Q: What is the starting design, and how does it sit on its target?

The target is the probable nicotinate-nucleotide adenylyltransferase of Borrelia turicatae: MRIAILGGTYNPVHVGHMFLAKEIEHFLNVDKILFIPTHKPVHKCVENISVKDRIAMLKLAVQHENNMFIDECDIINGGITYTVDTIACIRNKYVHDDIYLVIGDDLFESFDSWKNPEKIIDSVNLVVVHRIYSERLVSRFKHTYIDNRIFSISSSEIRSRIEQGLPVDYLLPFDVLQYIKSNNLYVKGK

The starting design is a 64-residue minibinder: LSAQERRLLQLRADLQAALAEYSRAMRRWFRIVAEDGPDSRRAREQLAYYDRIIARADRIRRRG

This is the structural model for those sequences.
Amino acid sequence: MRIAILGGTYNPVHVGHMFLAKEIEHFLNVDKILFIPTHKPVHKCVENISVKDRIAMLKLAVQHENNMFIDECDIINGGITYTVDTIACIRNKYVHDDIYLVIGDDLFESFDSWKNPEKIIDSVNLVVVHRIYSERLVSRFKHTYIDNRIFSISSSEIRSRIEQGLPVDYLLPFDVLQYIKSNNLYVKGK
Amino acid sequence: LSAQERRLLQLRADLQAALAEYSRAMRRWFRIVAEDGPDSRRAREQLAYYDRIIARADRIRRRG
């Protein structure tokens, strides 16, 4: 199979993430999309969310998609997880499959400084999406660009709007919005 | 439904429609480039349309 893996905090997952996943599926012609939520600690002063909540919201976001799944390799490993170790975990599940690691150009800019970047390139097809630069970055590492136009939706903007009591309804999948409301997520001091 | 609730449902529909149009425009652009090349008049016109759709989607995002 052809499998795309999309790492992120997903705090929360939003329509921008779902849109990007659909574009990746089409452009790369992949059979499966794996969302890989990170274990990275969340800031307590602006958020009241657990890893369990981020996973629950991801499940709700993909619940009607036949080819989108969640992989918890980063969560299970706990603590600091390097992408090369996440890929090793994923490769054990998908021994002979073609894996596409999809990253933003903000992360690609520093890819040379990652742990064992050559090992990553040997194990996966690196795919870069535009997030902050309209032009392609130059790199010594083999990669493919998806020449998407930048469409800016961020979890940080969504979290800030909720804290301020501003509307976010149209920026979230319906069931993710309901989960946030029902659990009073991202509301501070109410 | 309150007036505000109807407004937010409309913004959701408008954003979803804009993103669907974006997808179609991107696919059409790649097809035109394959047929006519990236420097053709058709390709340039399609790219300009594509950029207008993104600008509209971004305005919808900011309006809420």

A: All structures and outcomes here are predictions, with no measurements behind them. The binder uses two helices. On the first, Leu8, Leu11 and Arg12 gather around the target's Asp169 and Tyr170, Leu19 and Tyr22 cover its Phe19, and Ser23, Arg27 and Phe30 meet its Glu23, His26 and Phe27. The second helix follows the target's loop from Arg149 to Ile153.

Q: Tell me what R27M does to affinity for the target.

A: It lowers predicted affinity, so the start remains the running best. The binder's Arg27 lies against the target's His26 and hydrogen-bonds to it. Methionine is long but cannot donate that bond, which may matter, though the mutant has no reliable bound model.

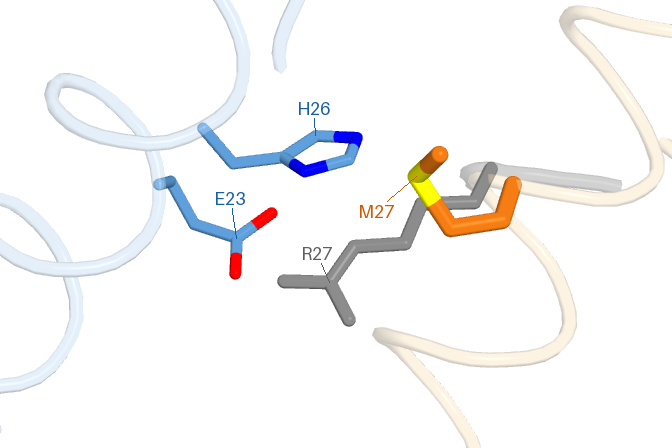
R27M laid onto the earlier pose, with the old side chain gray, the new one orange, and target Glu23 and His26 blue. Here and below, any dashes link polar atoms that lie close in one sampled model; the discussion ignores those that don't recur across predictions.

Q: Would ordering R61V give me a better binder than I have now?

A: Yes, a better binder is predicted, and it becomes the running best. On the second helix, Arg61 forms a salt bridge with target Glu157 and a hydrogen bond to the Ser152 backbone, but sits near the target's positive Arg161. Valine gives up those bonds and nestles against target Phe151, Ile153 and Leu171. Hydrophobic packing and relief from charge repulsion probably outweigh the loss.

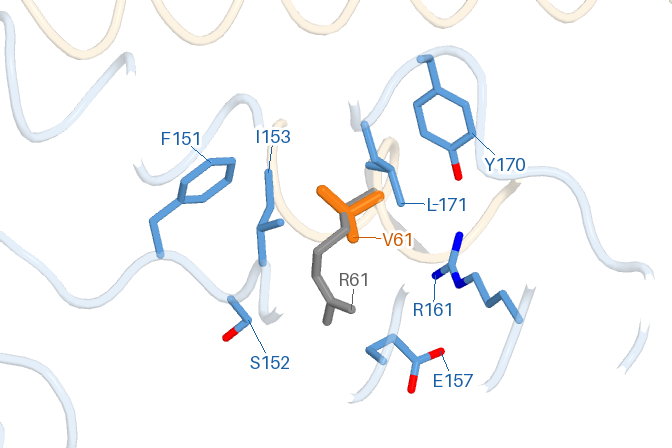
R61V among target Phe151, Ile153, Glu157, Arg161 and Leu171.

Q: Does the S23K mutant still hold onto the target as well as before?

A: No, it is predicted to hold on far less well. Ser23, on the first helix, hydrogen-bonds to target Glu23. Lysine might seem a natural partner for glutamate, but the mutant cannot be placed with confidence. Perhaps there is room only for a short side chain.

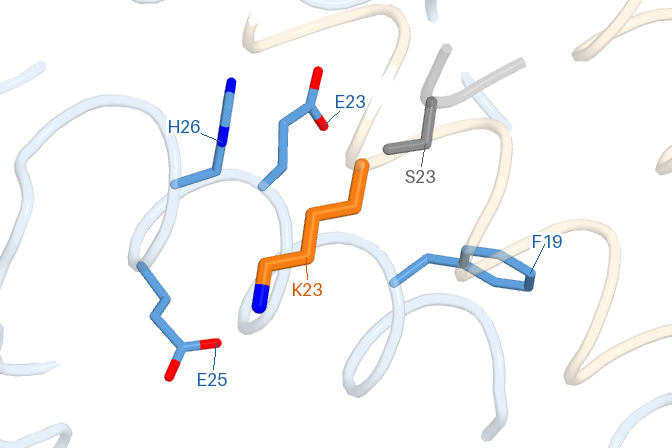
S23K beside target Phe19, Glu23, Glu25 and His26.

Q: What's the verdict on V61L?

A: Unfavourable, with much weaker predicted binding. The binder's Val61 fits against target Phe151, Ile153 and Leu171. Leucine is also hydrophobic but reaches farther and may crowd the site, although there is no dependable pose to confirm that.

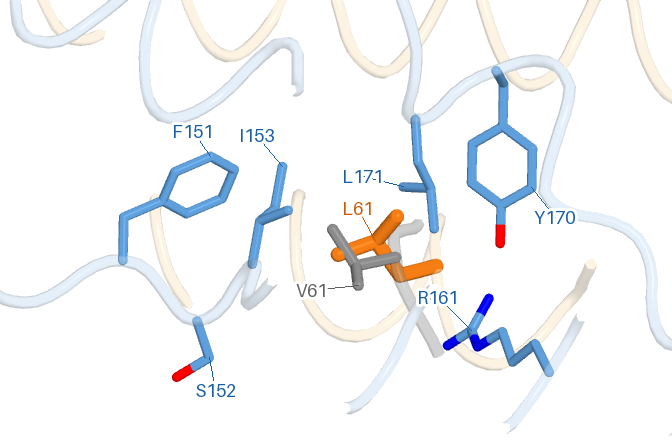
V61L laid onto the earlier pose, near target Phe151, Ile153 and Leu171.

Q: I'm planning to introduce I54V. What happens to binding?

A: Predicted binding increases greatly, and I54V joins R61V in the running best. Ile54, on the second helix, only grazes target Arg149 and Ile150, whereas valine rests against Arg149. Trimming the side chain may let the helix settle against the loop, but so small a contact change hardly explains the size of the gain.

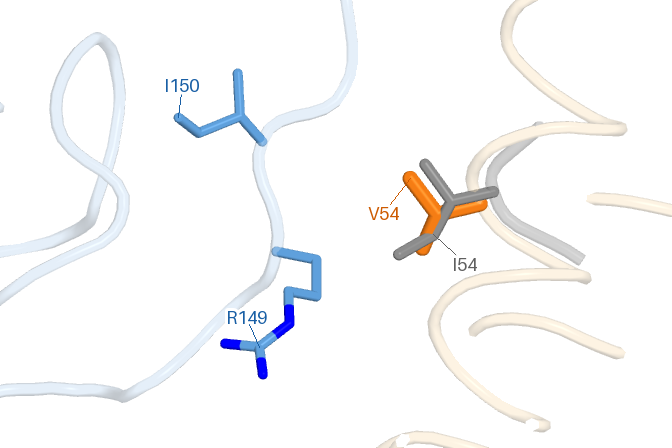
I54V beside target Arg149 and Ile150.

Q: How does V61L fare against the target on this new running best?

A: It again fares far worse in the predictions. Val61 contacts the same hydrophobic patch on the target, and the leucine mutant again has no trustworthy pose. Shortening binder position 54 does not appear to make room for it.

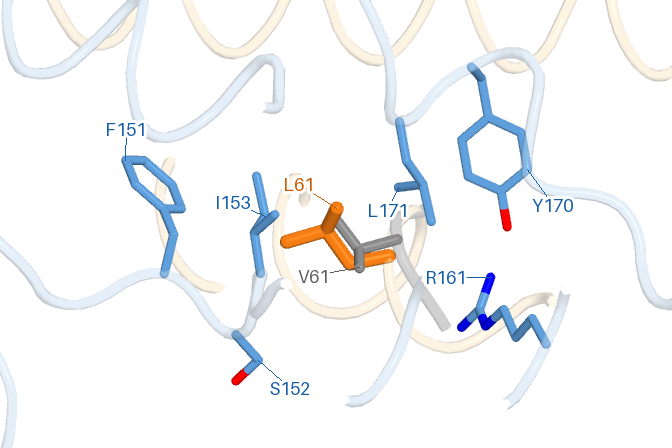
V61L among target Phe151, Ile153, Tyr170 and Leu171.

Q: Tell me what D51E does to affinity.

A: It leaves computed affinity about unchanged, so Asp51 stays. Either acid reaches from the second helix to form a salt bridge with target Arg149. The longer glutamate also leans on that arginine, to no evident benefit.

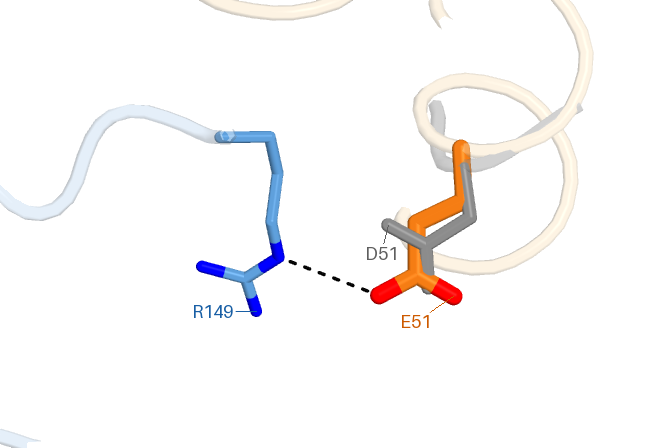
D51E beside target Arg149.

Q: Would ordering F30Y give me a better binder?

A: No, an equivalent one is expected, and Phe30 is kept. Both rings lie against target Phe27 from the first helix. Tyrosine adds a hydrogen bond to the target's Asp147 backbone, which may only repay the cost of taking its hydroxyl out of water.

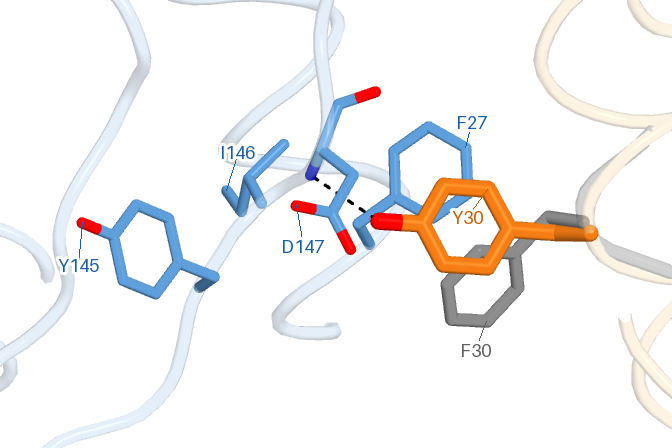
F30Y near target Phe27 and Asp147.

Q: Does the R27S mutant hold on as well as the running best?

A: No, its modelled hold is far weaker. In the running best, Arg27 forms a salt bridge with target Glu23, hydrogen-bonds to His26, and lies across His26 and Phe27. Serine scarcely reaches His26. Nearby, binder Ser23 loses its bond to Glu23, and binder Tyr22 switches from the target's Arg149 backbone to Glu23. The arginine seems to support a wider polar network.

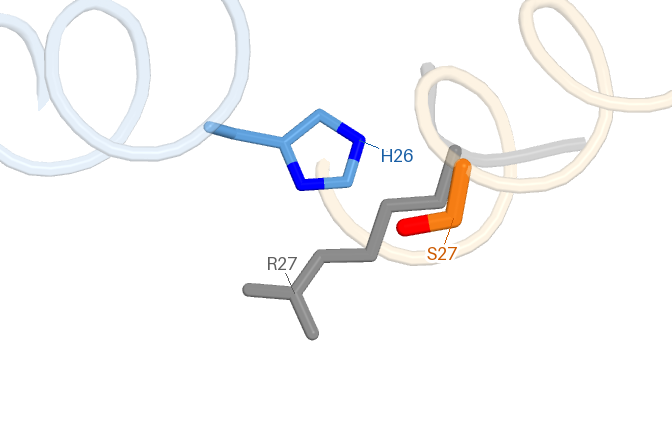
R27S near target His26, with the old binder laid onto the new pose.

Q: What's the verdict on R12W?

A: Unfavourable, with weaker binding predicted. From the first helix, Arg12 hydrogen-bonds to the backbone of target Asp169 and Leu172 while resting on Tyr170. Tryptophan keeps only the Tyr170 contact, suggesting that a large ring cannot make up for those bonds.

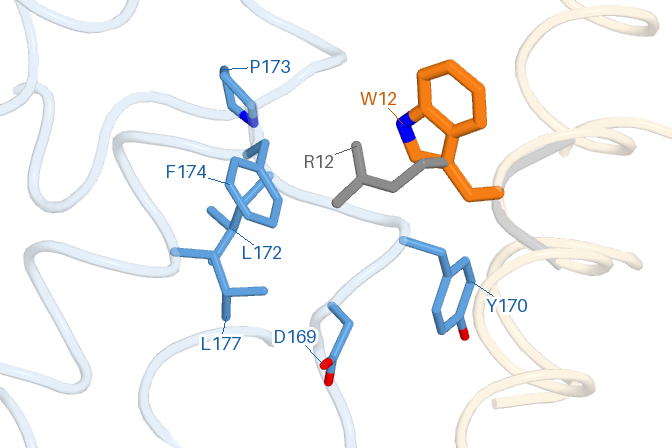
R12W beside target Asp169, Tyr170 and Leu172.

Q: If I introduce L11E, what happens to binding?

A: Computed binding decreases sharply. Leu11, also on the first helix, presses against target Tyr170. The mutant yields no convincing complex, but burying a charge against that ring would probably be costly.

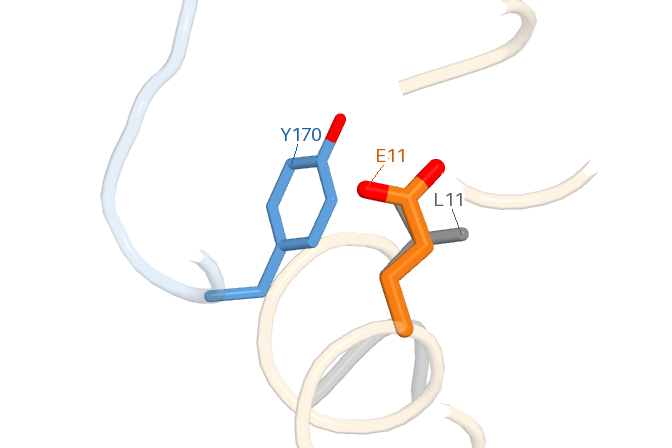
L11E laid onto the earlier pose, beside target Tyr170.

Q: How does R27K fare compared with the running best?

A: It is predicted to fare worse. Lysine keeps the positive charge and still touches target His26, but lacks arginine's hydrogen bond there, its salt bridge to Glu23 and its contact with Phe27. Charge alone seems insufficient without arginine's broad, hydrogen-bonding guanidinium group.

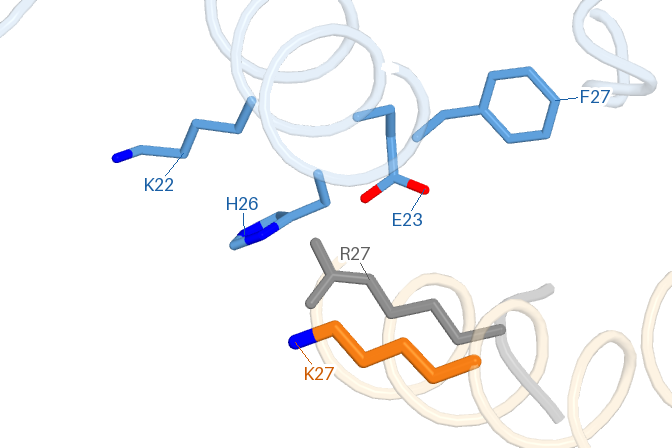
R27K near target Lys22, Glu23, His26 and Phe27.

Q: Tell me what V61A does to affinity.

A: It lowers modelled affinity. Like valine, alanine touches target Phe151 and Ile153, and its backbone bonds to Arg161 and Tyr170. It no longer reaches Leu171, however, so it probably underfills a site that leucine may overfill.

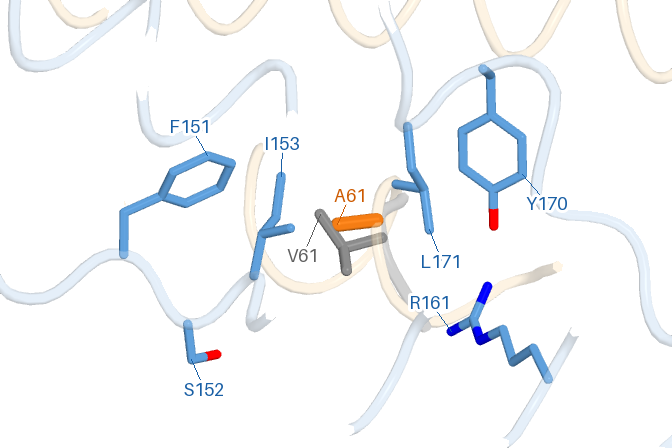
V61A among target Phe151, Ile153 and Leu171.

Q: Would ordering Y50I give me a better binder than I have now?

A: Yes, the prediction is a better binder, and this swap joins the running best. Tyr50, on the second helix, lies on target Arg149 and bonds to its backbone, while isoleucine merely brushes it. Binder Tyr22 now leans on Arg149 and binder Val54 on target Phe151, though the binder's Leu15 and Met26 lose contacts. The gain may come from neighbours settling against the loop, since isoleucine's own contacts do not explain it.

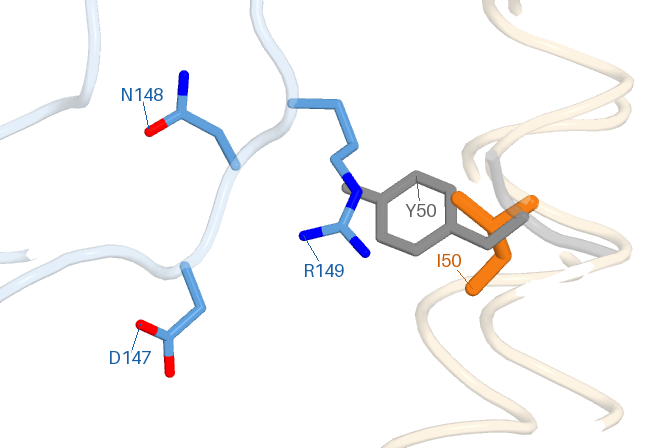
Y50I beside target Asp147, Asn148 and Arg149.

Q: Does the Y22I mutant still hold on as well?

A: No, it is expected to hold on much less well. From the first helix, Tyr22 spans target Phe19, Arg149 and Phe151 and hydrogen-bonds to the Arg149 backbone. Isoleucine has neither the ring nor the hydroxyl, a plausible cause, though the mutant's placement is uncertain.

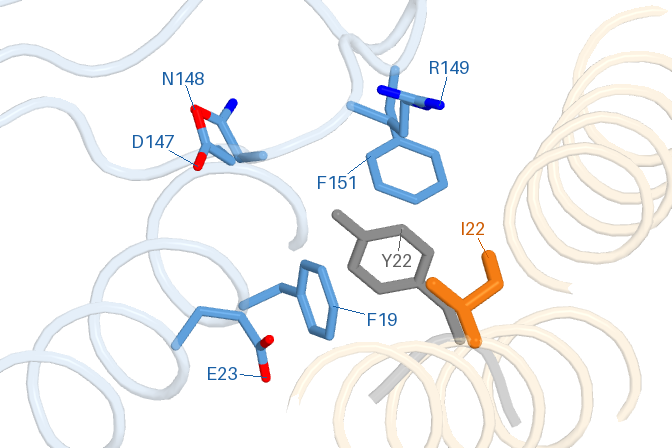
Y22I laid onto the earlier pose, near target Phe19, Arg149 and Phe151.

Q: What's the verdict on V54L?

A: Unfavourable, as predicted binding weakens. Leucine touches target Arg149 and Phe151 just as valine does. Some packing is gained elsewhere, but binder Tyr22 leaves Phe151 and binder Asp58 loses its bond to the target's Ser152 backbone. With isoleucine also trailing valine, extra bulk here appears to disturb the fit.

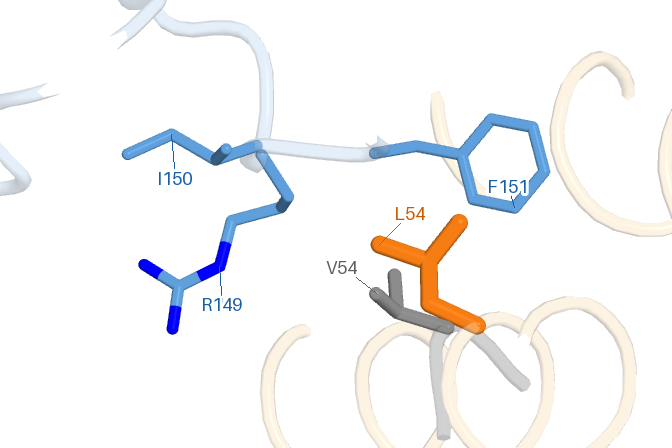
V54L beside target Arg149, Ile150 and Phe151.

Q: I'm planning to introduce A57I. What happens to binding?

A: Predicted binding stays about where it is, so Ala57 remains. Both side chains meet target Phe151 from the second helix. The mutant also brings binder Leu15 against target Tyr170 and binder Ser23 against target Phe19, with no clear advantage.

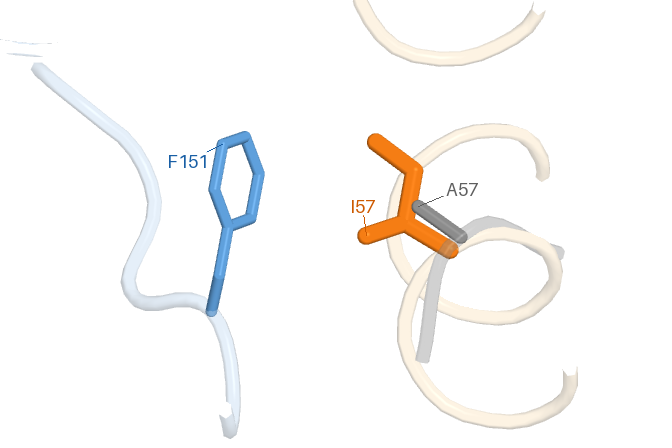
A57I beside target Phe151.

Q: Which design comes out best overall?

A: The one carrying R61V, I54V and Y50I. It is predicted to bind far better than the start, with a confidently modelled interface.

Its sequence is: LSAQERRLLQLRADLQAALAEYSRAMRRWFRIVAEDGPDSRRAREQLAYIDRIVARADRIVRRG

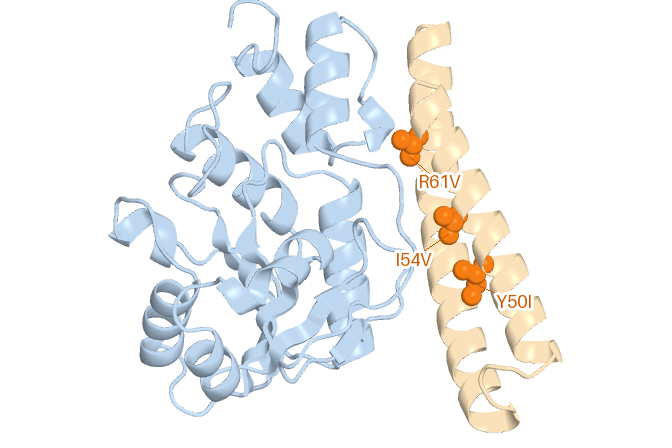
The whole final complex, with the target pale blue, the binder pale orange, and the side chains from Y50I, I54V and R61V as orange spheres.

Q: What does this target want from a binder?

A: Along the target's loop from Arg149 to Ile153, the predictions favour compact hydrophobic side chains on the binder's second helix: valine at 54 and 61, and isoleucine over tyrosine at 50. Either acid at 51 pairs with target Arg149, and 57 accepts alanine or isoleucine.

On the first helix, they favour keeping Leu11 against target Tyr170, Arg12 for its bonds to the target's backbone, and Tyr22 across target Phe19 and Phe151. Ser23 and Arg27 suit the target's Glu23 and His26, and either phenylalanine or tyrosine at 30 covers its Phe27.

They argue against leucine at binder positions 54 and 61, alanine or arginine at 61, glutamate at 11 and lysine at 23, and against giving up the hydrogen-bonding side chains of Arg12, Tyr22 and Arg27.